A protein surface that combines exposed strand backbone, aromatic rings and charged loops poses a problem of compensation: every polar group that a binder covers gives up water and needs a new partner. The target here was a carbohydrate-binding family 9-like protein from Eubacteriales, and the binder was a 75-residue miniprotein with a short strand and three helices. All structures and binding changes described are a computational model's predictions, not observations.

Target sequence: MPDFTYPCLPRRADGLPAPDDAVWDGLPEMELVRTETGEAPALRTHVRAFYDPQAAALCLRFLCEDDAVCSDYTQRDDPIYNQDVLEVFLCDAGDLHRYKEFEVSPRNVQFDADIRYRGPHDTTVGLGWDLAGWQTHTRFEPDARRLCSVWRMPLSGMDHAPQPGERWRMNVYRIDHSARGMELSAWSPTGEPNFHVPERFGWVVFR

Starting binder: KEDFRLTEETIAKMEALYAELKARVERGEELPALSEMSEEDRFIAEMMMYFFAMLEGIDLEEWAEVVNEILRRSR

Computed backbone of the complex, before any changes:
Amino acid sequence: MPDFTYPCLPRRADGLPAPDDAVWDGLPEMELVRTETGEAPALRTHVRAFYDPQAAALCLRFLCEDDAVCSDYTQRDDPIYNQDVLEVFLCDAGDLHRYKEFEVSPRNVQFDADIRYRGPHDTTVGLGWDLAGWQTHTRFEPDARRLCSVWRMPLSGMDHAPQPGERWRMNVYRIDHSARGMELSAWSPTGEPNFHVPERFGWVVFR
Amino acid sequence: KEDFRLTEETIAKMEALYAELKARVERGEELPALSEMSEEDRFIAEMMMYFFAMLEGIDLEEWAEVVNEILRRSR
């Protein structure tokens, strides 16, 4: 079934892996599609992830086609979702009413929030919540027409660290601004121009 | 920062701010820089992009252009 399940393989990393690190080789790959329609986007994004069980850290690599960046914010927790941004929504499988949102801009500015979701008209954004120890590196390479971002997320800062075989809910998103307009991409398309559709989150399985 | 709640009251504030900014664009008026906006209006504007899909009558690309112009004027 195309219900978007990512088998998150165990790997070892002694910190934030570089985008070209061999640790990324052979991992399953997520490719983003247009959020509303599921069609191929104008700018492609490929994502790989692994889990380091010794460090309880989820690591991700984004390789994005990009021709120009729209990114003016410089401070942690600035509203980077107003411009170009990469996003991960993550919650355990037991409660779609509570999830965490993680965002990184092309300038490597981080935003995170604790979301209490009861519907489109009853949502609380906990702006004061931060994932301790979250490391990111993001670089725009204009000659290669590429944006690269790598993340290391200590999941001990979530409500719990996942155990082997555990399944969580996850989605991955991108907002890009270009001469063609604004493009919203998702790993698991939500069917609407909206990222806060927890019923549509995919699954991540921590192997 | 304080928690933000999407409620009937905050939706009304978002809709009022959107209408005000859209009217300025339609009249050919210059959009404000962030420093020219109240703290409340800046916070409401920042959260509108976050929740825009839940607001009636807001065009996503049009609002994104308004926000980016305010940010450009704020540099």

The binder's strand paired with target T123 and V125, its second helix set Y50 against target Y81, E101 and H196, and its third helix reached target N82 and M182. Each mutant was built on the baseline, meaning the best design so far, and compared with it. Mutations always refer to the binder.

The first mutant, E61F, replaced a third-helix glutamate that only grazed target M182. The model suggested that it did not affect recognition. The ring settled against M182, a reasonable partner for an aromatic group, but the contact apparently added little, and the starting design remained the baseline.

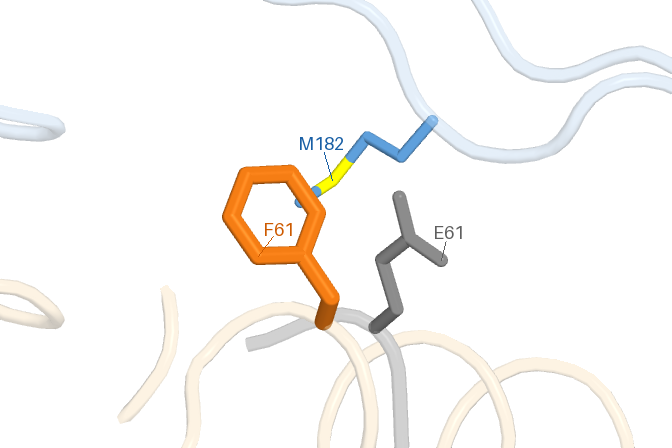
E61F beside target M182, with the old side chain gray, the new one orange and the target's residues blue. Here and below, any dashes link polar atoms that lie close in one sampled model; only those that persist from model to model count as bonds in the text.

F51M changed a second-helix ring that lay on target T123 and V125. Predicted affinity was retained. The methionine only brushed target H196, and binder R75 lost its salt bridge to target D72. The contacts do not explain why these losses cost so little.

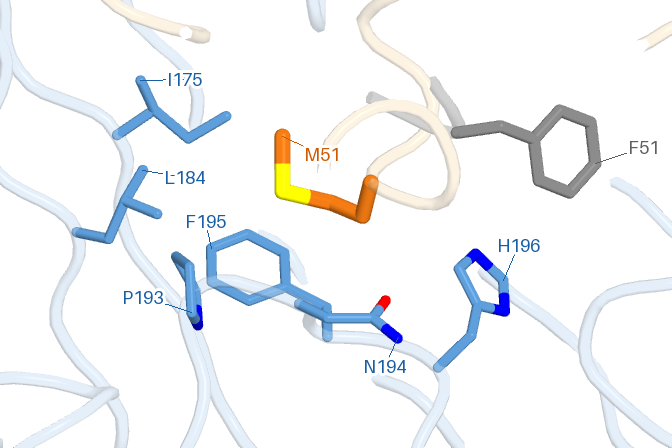
F51M, with the old binder laid onto the new pose, near target residues including L184, N194 and H196.

R75L removed the terminal arginine that formed that bridge to target D72. This mutant's computed binding was on par with the baseline. Leucine scarcely reached D72, suggesting that the ion pair was worth little, as is common where water competes for both charges.

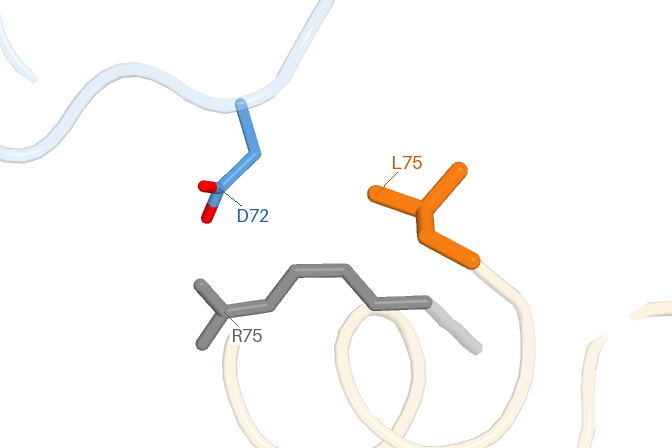
R75L beside target D72.

E46I and M49N came together in the second helix. E46 had touched target P79 and hydrogen-bonded through its backbone to target Y81, while M49 lay against target N82 and M182. The model indicated no real change in recognition. I46 kept both contacts, and N49 gave up M182 but hydrogen-bonded to N82, perhaps an even trade.

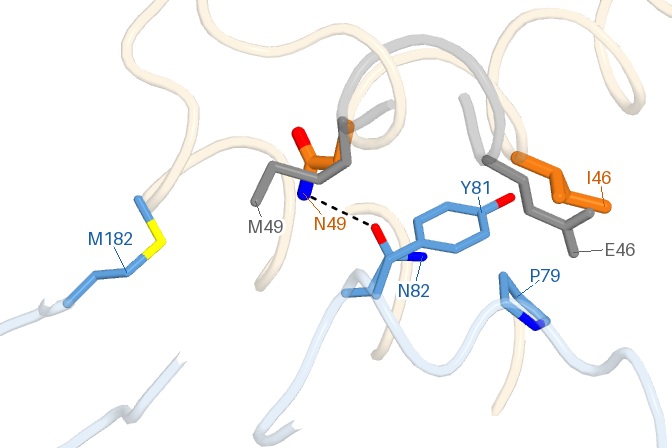
E46I and M49N with target P79, Y81, N82 and M182.

The next mutant paired E46D, at the same contact with target P79 and Y81, with L71F, where a third-helix leucine met target Y73 and Q83. Affinity was predicted to hold steady. D46 kept P79 but lost the hydrogen bond, and F71 rested on target D72 and Y73. Both positions seemed tolerant, although opposing effects could have cancelled.

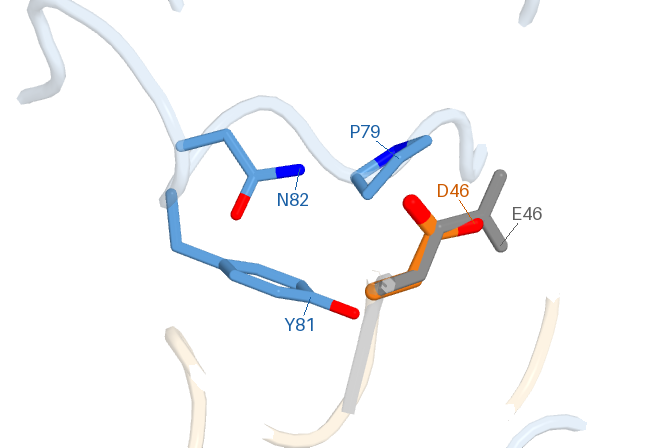
E46D near target P79, Y81 and N82.

E2S altered a loop glutamate that was only just in reach of target L127. Modelled binding matched the baseline. Serine made the same faint contact, so there was probably little to gain or lose.

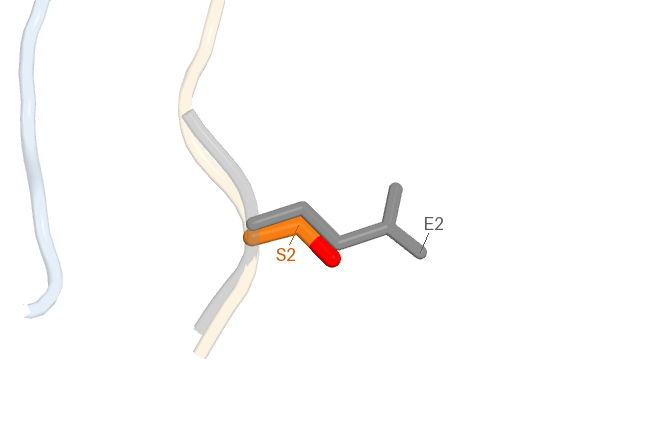
E2S, with no target residue close enough to be drawn.

R5V replaced a strand arginine that formed a salt bridge with target D122 and leaned on target T124. The model suggested that it enhanced recognition, and it became the baseline. Valine itself hardly met the target, but binder D3 and F4 now lay against target V125, and D3 hydrogen-bonded to the backbone of target L127. Valine's branched side chain favors strand geometry, so better seating of the strand may have outweighed the lost ion pair.

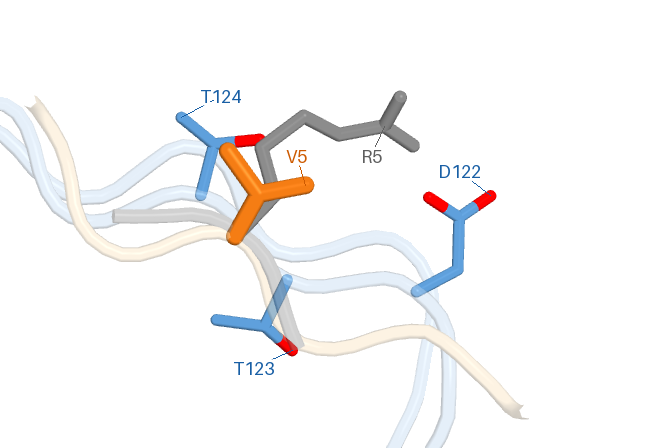
R5V opposite target D122, T123 and T124.

F4I changed the neighboring strand residue, which shared a backbone hydrogen bond with target V125 and covered both V125 and L127. Predicted affinity fell, and the mutation was dropped. Isoleucine kept the same partners, so their identity does not explain the decline. A broad ring may simply cover this nonpolar patch better.

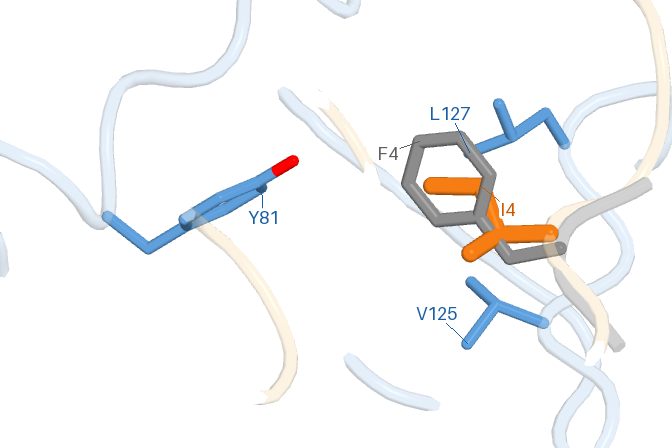
F4I with target Y81, V125 and L127.

K1L, F4H and A53V were then combined. K1 had hydrogen-bonded to the backbone of target D77 and touched target L127, F4 covered target V125 and L127, and A53 in the second helix sat against target N194. Computed binding was far weaker than the baseline's, and no reliable pose emerged. A lost hydrogen bond, a more polar ring or crowding at position 53 could each have contributed.

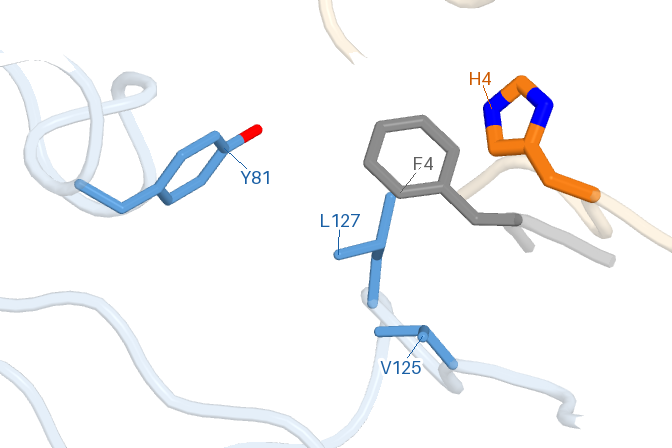
F4H, laid onto the earlier design's pose, near target Y81, V125 and L127.

K1N changed only the lysine that contacted target D77 and L127. The model indicated that it hindered recognition, so lysine stayed. Asparagine merely skimmed target L127 and G128, and the contacts that binder D3 and F4 had gained with R5V disappeared. Lysine's reach probably helped hold down this end of the strand.

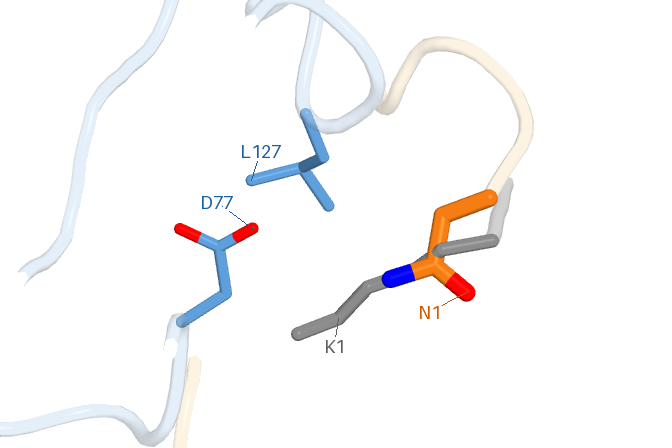
K1N near target D77 and L127.

F4Y and E46Y introduced tyrosines where F4 covered target V125 and L127 and where E46 now only grazed target Y81. Predicted affinity improved, and both entered the baseline. Y4 kept the ring's contacts and added a hydrogen bond to Y81, while Y46 lay on target P79. Tyrosine plausibly suited a nonpolar patch with a polar partner at its rim, but neither mutation was tested alone.

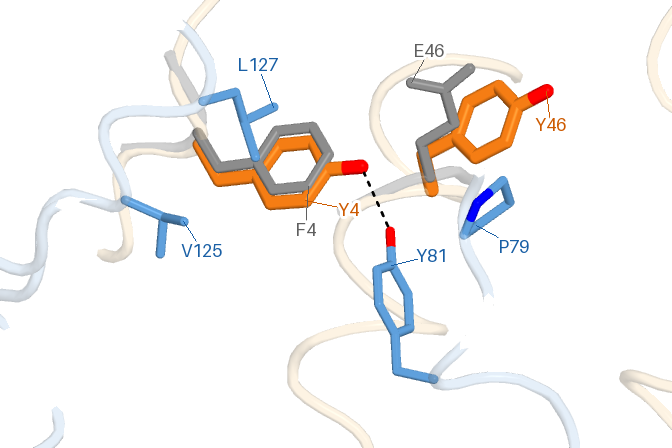
F4Y and E46Y with target P79, Y81, V125 and L127.

L6I, I11R and R75Q followed. L6 had paired with and rested on target T123, I11 in the first helix touched target H121, and R75 bridged to target D72. This mutant was predicted to bind far more weakly, with no dependable pose. Since R75L had been tolerated, the likelier causes were altered branching at position 6 or a charge at nonpolar position 11.

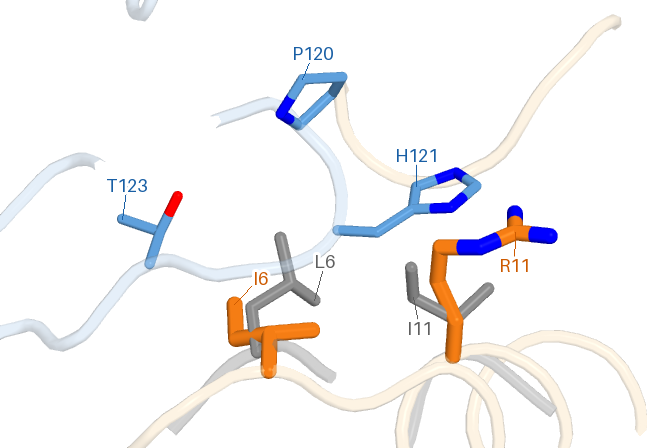
L6I and I11R, laid onto the earlier design's pose, near target P120, H121 and T123.

I11L swapped the isoleucine against target H121 for its isomer. The model suggested enhanced recognition, and the mutation was carried forward. Leucine still touched H121, and binder F51 regained contact with target T123. Leucine suits helices better than isoleucine does and may have helped the binder's nonpolar residues settle around the target strand.

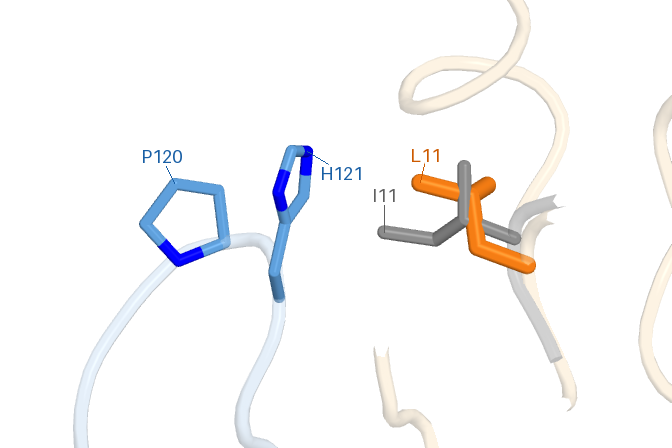
I11L beside target P120 and H121.

Y4I and L6K changed both strand residues that paired with the target backbone. Y4 had contacted target Y81, V125 and L127, and L6 lay on target H121 and T123. Predicted affinity dropped sharply, and the binder could not be placed with confidence. Isoleucine at position 4 had already fared poorly, and a charge at position 6 may have compounded the loss.

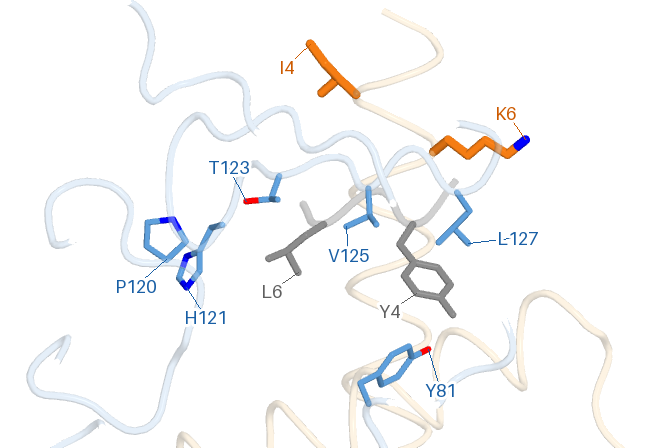
Y4I and L6K, laid onto the earlier design's pose, near target Y81, H121, T123, V125 and L127.

E8P replaced a first-helix glutamate that touched and hydrogen-bonded to target H121. Computed binding was level with the baseline, which was kept. Proline made only slight contact with H121, so the hydrogen bond appeared dispensable, and proline is often accepted near the start of a helix.

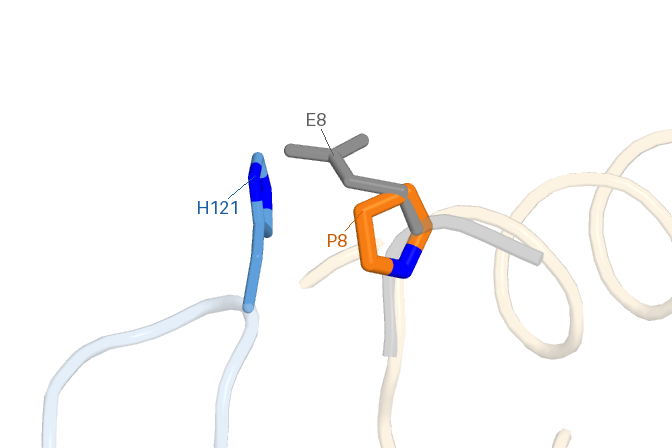
E8P beside target H121.

Y46E, E61N and N68Q came as a set. Y46 had rested on target P79, while E61 and N68 in the third helix had no consistent partner. The model indicated better recognition, and all three joined the baseline. The restored E46 only brushed target Y81, but N61 and Q68 hydrogen-bonded to the backbones of target M182 and N82, respectively. Amides of suitable length may have secured the helix, although the individual contributions were not separated.

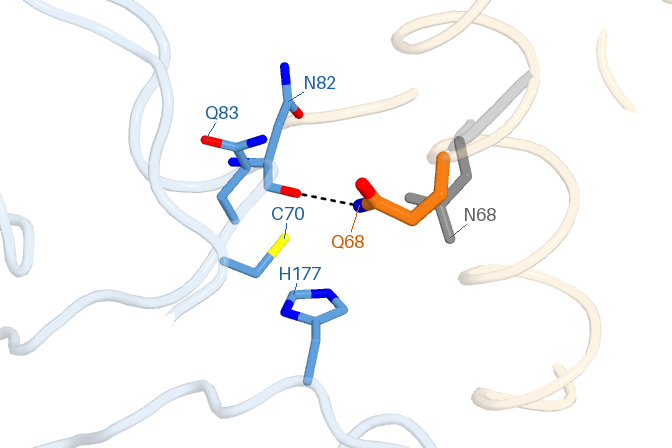
N68Q among target C70, N82, Q83 and H177.

A53Q enlarged the alanine against target N194. Predicted affinity was unchanged, so alanine stayed. Glutamine reached target P193, N194 and F195 and hydrogen-bonded to the F195 backbone, but binder D3 and Y4 lost their hydrogen bonds to target L127 and Y81. The local gain was perhaps paid for along the strand.

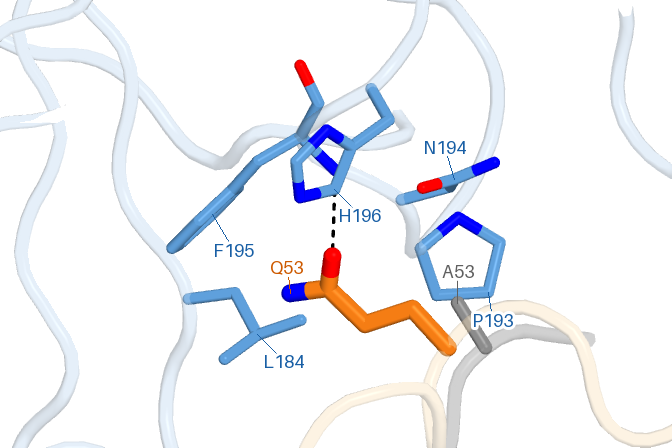
A53Q near target P193, N194, F195 and H196.

L6I, E8S and M49Y were combined where L6 met target H121 and T123, E8 hydrogen-bonded to H121, and M49 touched target N82. Modelled binding was far weaker than the baseline's. I6 and Y49 kept their partners, S8 had no stable contact, and binder W63 left target M182. These changes hardly explain so large a loss. Every mutant that replaced L6 fared much worse, which cast suspicion on that change, though it was never made alone.

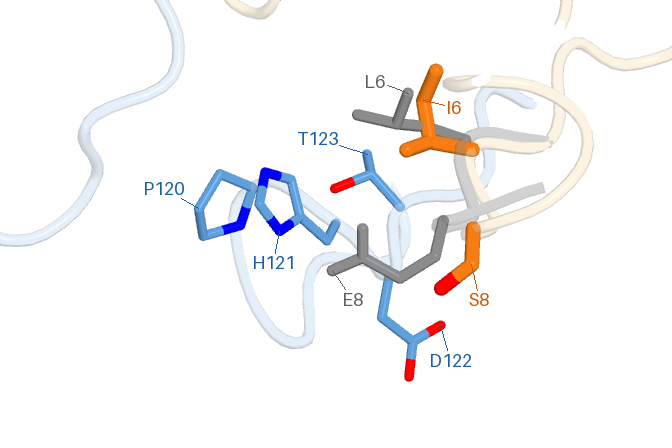
L6I and E8S near target P120, H121, D122 and T123.

The best design was therefore the baseline established by Y46E, E61N and N68Q. It differed from the start by F4Y, R5V, I11L, E61N and N68Q, had a confidently modelled interface, and was predicted to bind far better.

Final binder: KEDYVLTEETLAKMEALYAELKARVERGEELPALSEMSEEDRFIAEMMMYFFAMLEGIDLNEWAEVVQEILRRSR

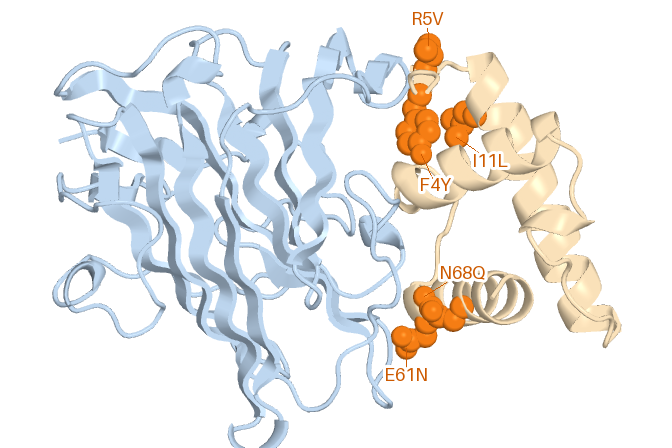
The final complex, with the target pale blue, the binder pale orange and side chains that differ from the start as orange spheres.

The predictions favored a binder with a well-seated strand along target T123 to V125. That meant a long lysine at position 1 reaching target D77, an aromatic ring at 4 over target V125 and L127, valine at 5, and leucines at 6 and 11 beside target H121. Tyrosine at 4 also offered a hydrogen bond to target Y81. Binder Y50 contacted target Y81, F111 and V125 and hydrogen-bonded to target E101 and H196, but it was never varied, so its importance was inferred from structure alone. Nonpolar F52, L60 and W63 covered target M182, and the best design carried amides at 61 and 68 that bonded to the target backbone.

The predictions argued against shortening K1 or losing the ring at 4 and, less certainly, against replacing L6 or placing a charge at 11. They gave little reason to preserve the salt bridges to target D122 and D72, or to add bulk at 53 or 61 merely to touch more of the target.